Mutating a minibinder against zinc finger protein 207

The target was zinc finger protein 207 from an arthropod: MGRKKKKASKPWCWYCNREFDDEKILVQHQKAKHFKCHICHKKLYTGPGLSIHCMQVHKETVDKVPNSLPNRSNIEIEIFGMDGIPTEDVREHERQKNGGKSDSDDDEPAAKKKLKYL

The starting binder was: DILELIEEFFKKFDKKDFKYIKKIYRKLQKYFRKNGGKLDKEEYIVFEEIFDFVIEIYIKRRLS

Predicted complex (target, then binder):
């Protein structure tokens, strides 16, 4: 009923906006797609973990999260599953999921406007 | 210092507190940044394996 429409959001990946059935699957996705070392293929648990691993083990600088949206590639942001996602980005994710059905309540999401041209 | 943080983490890990995992990880990152990367490769590998082990247990507990 109403809970199905806007209740608990499904776990989703901050880096690419894909949704998952549970947070375990989301964590495995992030390790495989966003936190995997391109040299030794070790799967790390966070962006900072990947960055430090590459520098400490391989002497390689990794400054952007692989396979991420351009505005969400900052490797210094600590996201693990749903943990650490900025509140503003949670609202934007729900807004995109709704297809902008409440555009008259707020003028418009600025991020949606920018995505249209970038 | 760093080992004390890791030991304290293991004592409290049964609470499934991912924020506590992140807190320890943040302190180690801050230590690394403050000390200009003085954490050598062997020390980092041990840290990395401990975090892998801890996080894997955390995920397995969420499954059960």

All structures and binding outcomes below were predicted by computation, not measured.

The first step was R26E/E48A/E56G, in the binder's second and third helices. The starting design, which was the template, had no reliable placement on the target, so the old residues had no assignable partners. When these mutations were modeled, the complex was destabilized. The mutant could not be placed either, leaving no contacts to explain the loss.

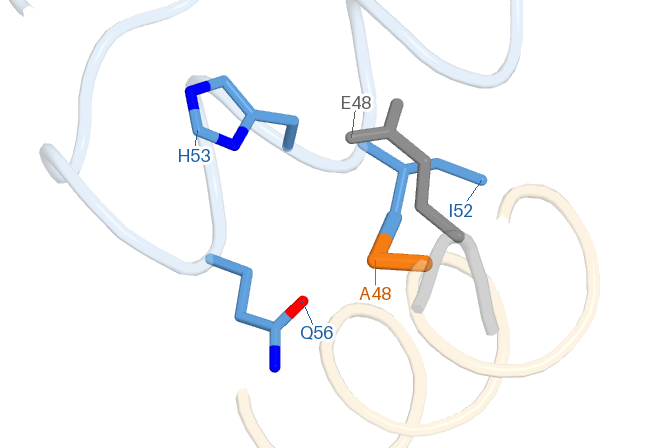
Binder E48A near target I52, H53 and Q56, with the old binder overlaid on the new pose (old side chain gray, new one orange, target residues blue). Here and below, any dashes link polar atoms that lie close in one sampled model; the discussion ignores those that don't recur across predictions.

Next came D52W/I59A, at third-helix positions with no defined contacts. When the pair was introduced, the predicted complex was weaker, and its arrangement stayed uncertain. Exchanging a small acid for a bulky ring and trimming a hydrophobic side chain could each have mattered.

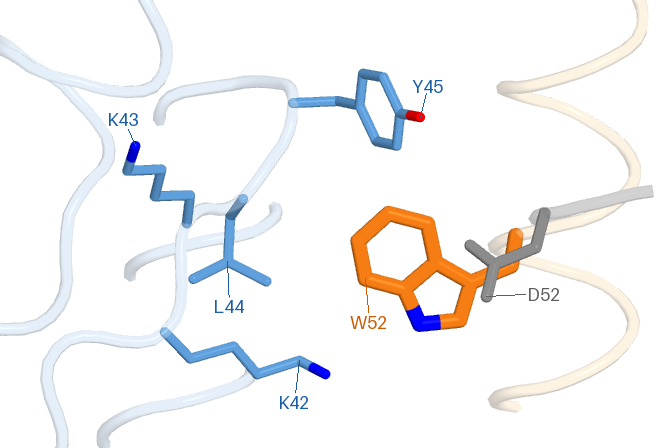
D52W near target K42, K43, L44 and Y45, with the old binder overlaid on the new pose.

Y44N/I55V/Y58G shortened side chains along the third helix, again with no known partners. It weakened predicted binding, and no clear pose emerged. Lost hydrophobic surface, or a glycine loosening the helix, may have contributed.

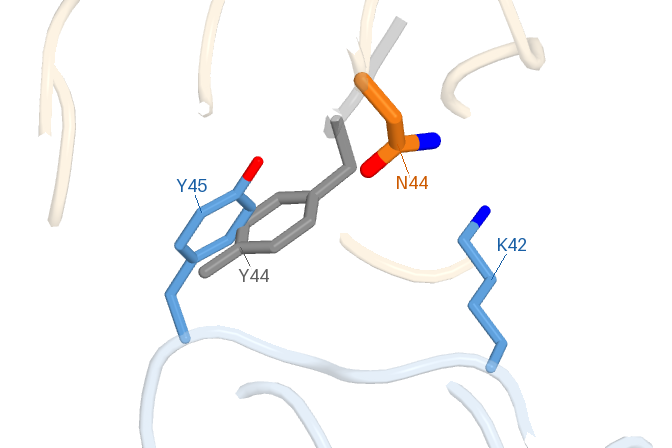
Y44N near target K42 and Y45, with the old binder overlaid on the new pose.

E48Y put an aromatic ring in place of a third-helix glutamate whose contacts were undefined. Incorporating it reduced predicted affinity. The binder remained unplaced, so the cause was unclear.

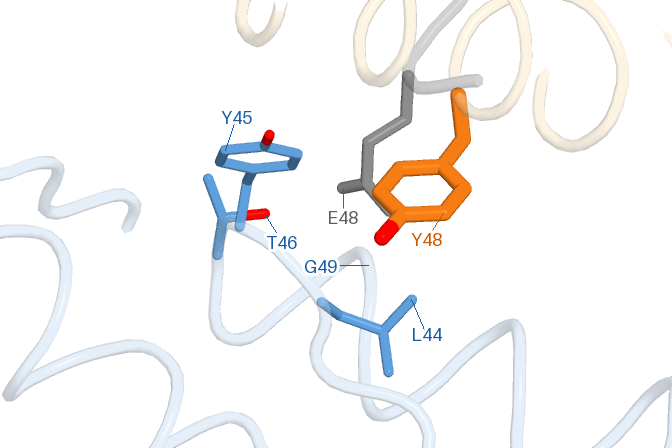
E48Y near target L44, Y45, T46 and G49, with the old binder overlaid on the new pose.

K41E reversed a charge at the start of the third helix, where the lysine had no established partner. The mutant showed diminished binding in the prediction, with no trustworthy interface to say why.

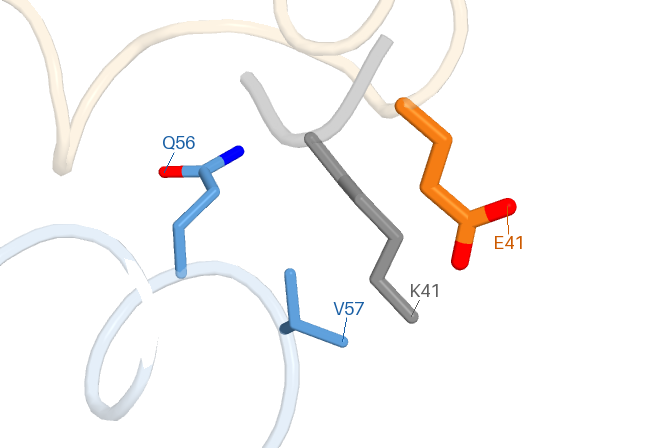
K41E near target Q56 and V57.

K19R/I45V made conservative changes in the second and third helices, at residues without assigned contacts. When it was modeled, the complex was essentially unaffected and still poorly defined. The template was kept.

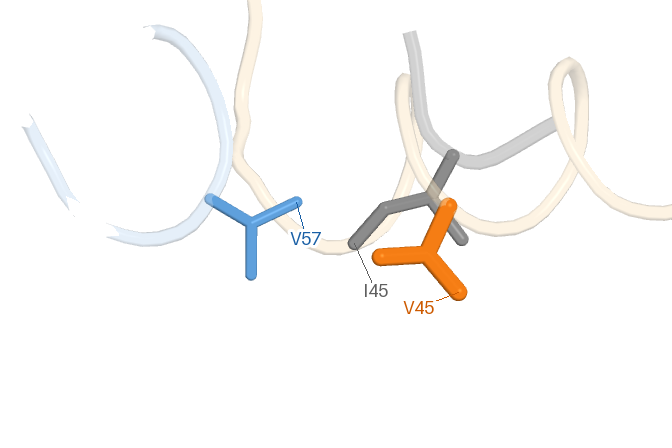
I45V near target V57.

R33Q removed a positive charge from the second helix, with the arginine's partners unknown. When it was introduced, the predicted complex was little different, and the binder's position remained unresolved.

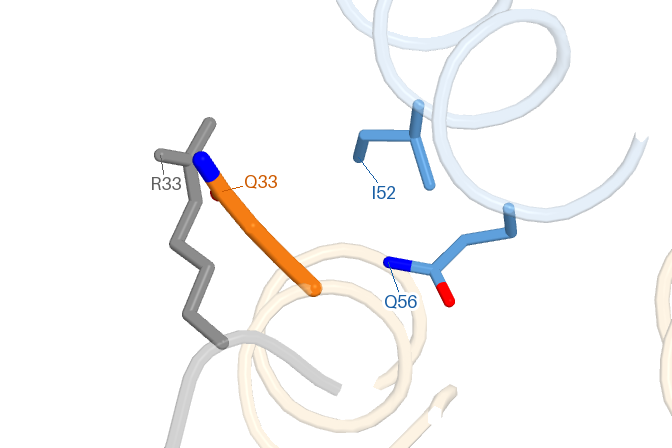
R33Q near target I52 and Q56, with the old binder overlaid on the new pose.

R26E was then tried alone on the same unplaced template. It left predicted binding about unchanged, without defining an interface, and was not kept. This suggested that the loss in the first step owed more to E48A, E56G or the combination.

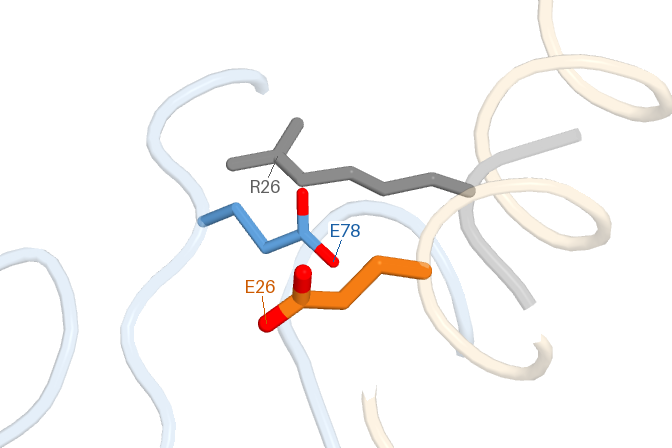
R26E near target E78, with the old binder overlaid on the new pose.

R62K exchanged one basic residue for another near the end of the third helix, where the arginine had no assignable contact. Incorporating it boosted predicted affinity, and the mutant became the template. The binder now took a definite position, with K62 forming a salt bridge to target E23. Arginine can pair with glutamate too, so that contact did not fully explain the gain.

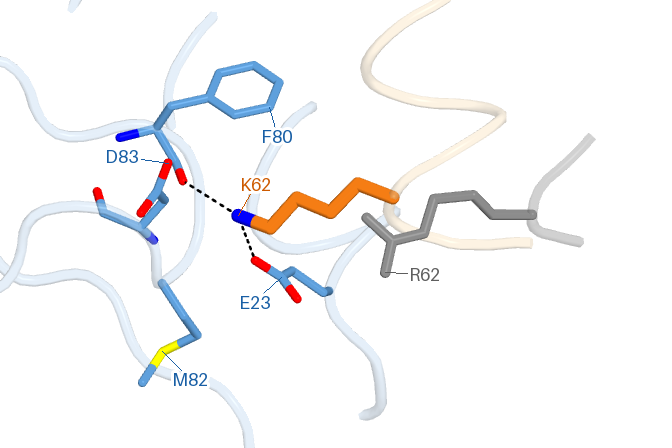
R62K near target E23, F80, M82 and D83, with the old binder overlaid on the new pose.

G37A/Y44L/E48D followed. Binder G37, in a loop, had grazed target Q56, and Y44 had rested against target I52, H53, Q56 and V57. Binder E48 had lain against target K42 and H53, with a salt bridge to the former and a hydrogen bond to the latter. The mutant's predicted binding was diminished, and the pose became uncertain again. Leucine may have covered the target helix less well than tyrosine, or aspartate may have fallen short of its partners, but the effects could not be separated.

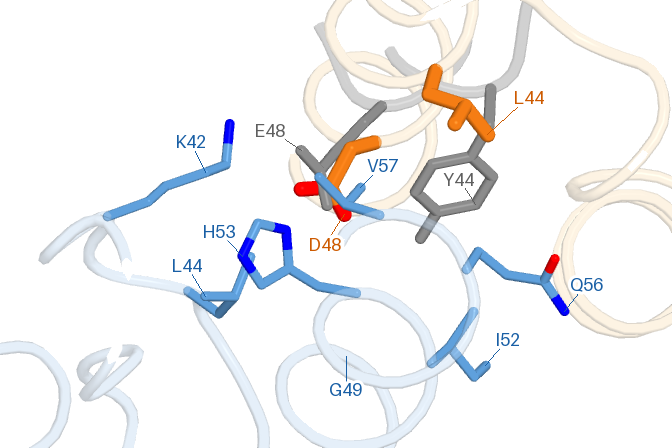
E48D and Y44L near target K42, L44, I52, H53, Q56 and V57.

The next step was I24Y/E48M/Y58L. Binder I24, in the second helix, had no lasting target contact, and E48 engaged target K42 and H53 as before. Binder Y58 leaned on target F80 and hydrogen-bonded to target D83. When these mutations were modeled, the complex was greatly destabilized and lost its defined arrangement. Leucine offers neither tyrosine's ring nor its hydroxyl, and a bulky residue at 24 could have disturbed the binder's fold, though no single mutation could be blamed.

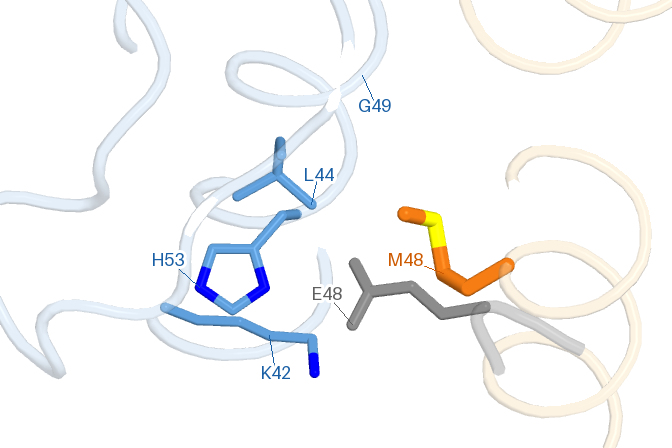
E48M near target K42, L44, G49 and H53.

R33L/G36P/I55F touched the second helix, the following loop and the third helix. Binder R33 had lain on target P48 and I52, G36 had brushed target Q56, and I55 had sat against target Y45 and F80. When the set was introduced, the predicted complex was tighter, and it became the template. L33 kept target I52, P36 lightly met target M55 and Q56, and F55 added target T46 to the isoleucine's partners. Binder Q29 and F32 also settled onto target P48 and I52, respectively. Better nonpolar coverage of these hydrophobic patches probably helped, though the credit belonged to the set.

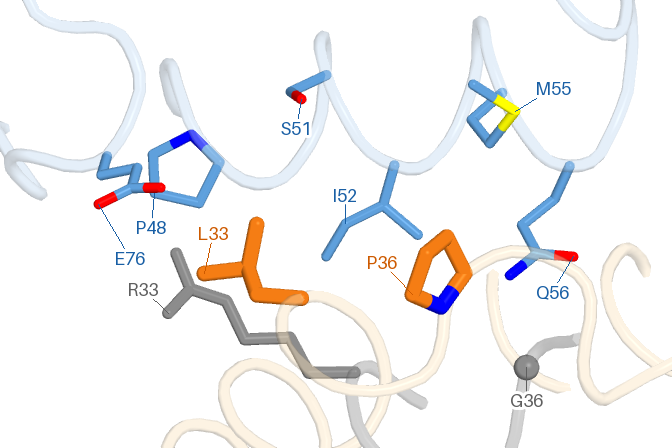
R33L and G36P near target P48, I52, M55 and Q56.

D52P changed a mid-helix aspartate that formed a salt bridge with target K42 and rested on target Y45. It severely weakened predicted binding, and the binder could no longer be placed reliably. Proline lacks the backbone NH needed for helical hydrogen bonding, so it probably distorted the third helix, which carried much of the interface.

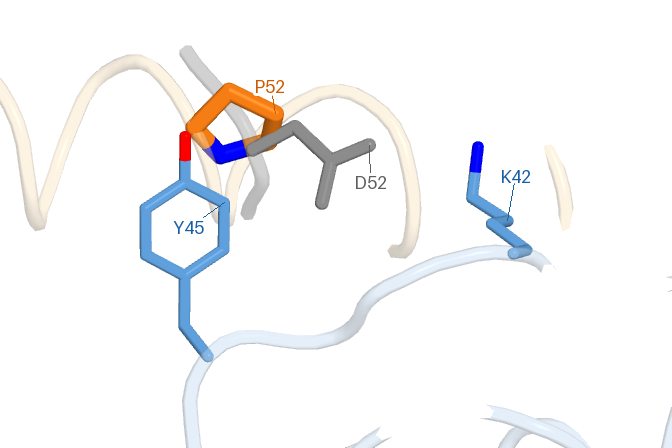
D52P near target K42 and Y45.

E48M/F53M placed methionines in the third helix. Binder E48 now lay against target K42, L44 and H53, hydrogen-bonding to the histidine, while F53 had no consistent target contact. Incorporating the pair raised predicted affinity, and both were carried forward. M48 only skimmed target K42 and L44, and M53 stayed off the interface.

The surrounding contacts shifted, however. Binder Y44 gained a hydrogen bond to target H53, and binder Y25 and Q29 gained hydrogen bonds to target E78. Salt bridges from binder K22 to target D83 and from binder D52 to target K42 disappeared, as did the contact of binder K41 with target V57. The gain may therefore have come from a reseating of the binder. E48M had also been in a very unfavorable set on an earlier template, so its own contribution remained uncertain.

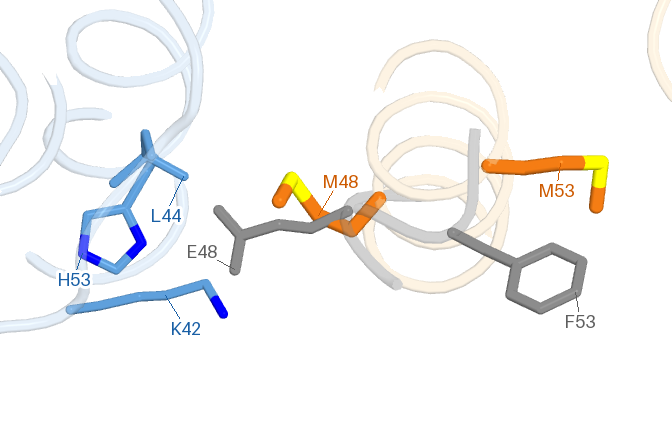
E48M and F53M near target K42, L44 and H53.

Q29Y enlarged a second-helix residue that sat against target P48 and hydrogen-bonded to target E78. The mutant's predicted binding was sharply diminished, and no dependable pose remained. The ring was probably too large for the space beside target P48.

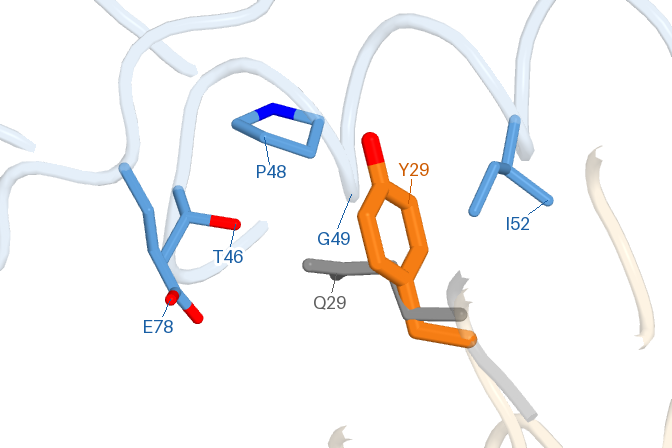
Q29Y near target T46, P48, G49, I52 and E78.

F51V shrank a third-helix side chain that covered target L44, Y45 and G49. When it was modeled, the complex was largely unaffected, and the template stayed as it was. V51 retained only target Y45, while binder D52 gained a hydrogen bond to that tyrosine. The new bond may have offset the lost packing, or the ring may have contributed less than its contacts suggested.

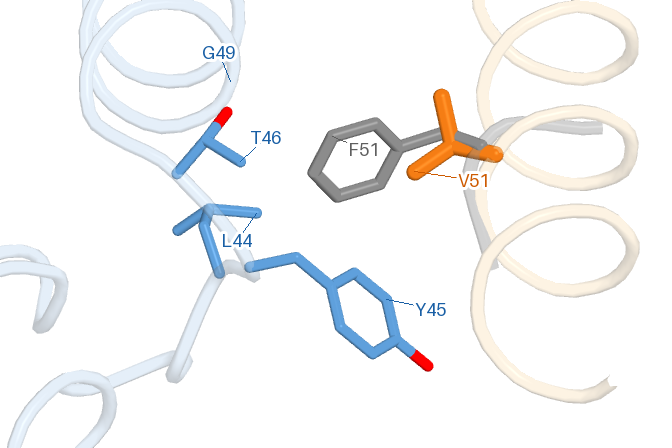
F51V near target L44, Y45, T46 and G49.

Q29A returned to the glutamine that contacted target P48 and E78. When it was introduced, the predicted complex was tighter, and this became the template. A29 made only glancing contact with target I52, but binder K22 and R26 formed salt bridges with target D83, while binder Y58 lost its hydrogen bond to that aspartate. Taken with Q29Y, this suggested a cramped site, where a small, helix-favoring residue let the second helix settle and bring its basic side chains to the target's acidic loop.

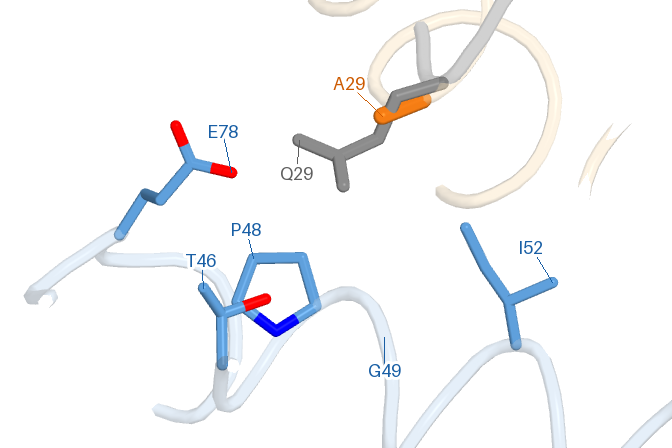
Q29A near target T46, P48, G49, I52 and E78.

I24L/D52P combined a change at binder I24, still without a regular target partner, with one at D52, which now only rested on target Y45. The pair greatly weakened predicted binding. L24 stayed off the target and P52 still touched target Y45, but other contacts moved. Binder Y25 switched its hydrogen bond from target E78 to T46, and binder R26 lost its salt bridge to target D83 and lay against E78. Target I52 lost binder Y44 and gained L39. Given its earlier effect alone, the proline was the likely culprit. Because the aspartate's salt bridge was already absent, backbone distortion fitted both results better than lost charge.

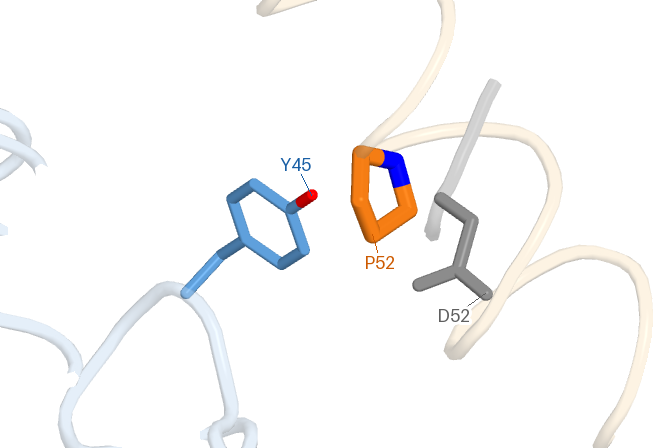
D52P near target Y45.

I59L moved the branch point of a third-helix side chain that nestled against target Y45 and F80. Incorporating it reduced predicted affinity. L59 contacted target V27 instead, binder D52 left target Y45, and binder K22 and R26 lost their salt bridges to target D83. Isoleucine's shape apparently suited the aromatic pair, and leucine, though similarly hydrophobic, seems to have shifted the binder.

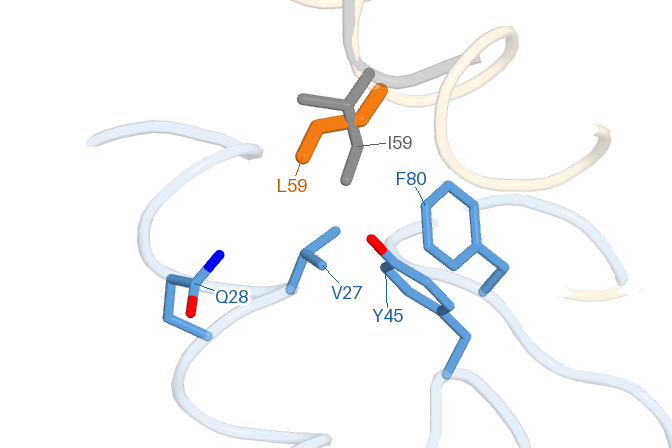
I59L near target V27, Q28, Y45 and F80.

The best design was the template that emerged from Q29A, carrying Q29A/R33L/G36P/E48M/F53M/I55F/R62K. Its predicted binding was far better than that of the start, and its interface was modeled with confidence.

Its sequence was: DILELIEEFFKKFDKKDFKYIKKIYRKLAKYFLKNPGKLDKEEYIVFMEIFDMVFEIYIKRKLS

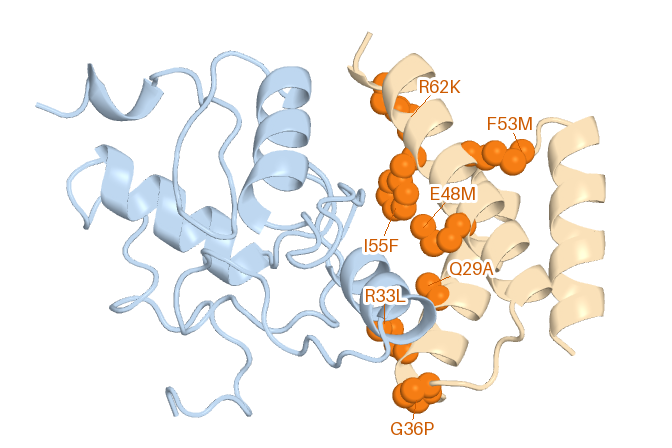
The whole final complex, with the target pale blue, the binder pale orange and the side chains that differ from the start as orange spheres.

The predictions favored a binder that covered two largely hydrophobic patches. Around target Y45 and F80 lay binder F51, F55, Y58 and I59, with D52 also against the tyrosine and E56 hydrogen-bonded to it. Nonpolar or aromatic side chains suited this patch, with isoleucine preferred to leucine at 59 and valine tolerated at 51. Along the target stretch from P48 to V57, binder F32, L33 and F47 gathered on target I52, L39 met target Q56, and Y44 spanned the helix with a hydrogen bond to target H53. Most of these positions were never varied alone, so their contacts were a guide rather than proof of need.

At the edge, the predictions favored basic residues and hydrogen-bond donors facing the target's acidic loop: binder K22 paired with target D83, R26 with target E78 and D83, and Y25 with target E78. Lysine was preferred to arginine at binder position 62, although in the final model it was L63 that met target E23 and K24. A small residue suited binder position 29. The clearest things to avoid were a bulky ring there and a proline at 52, in the middle of the main binding helix.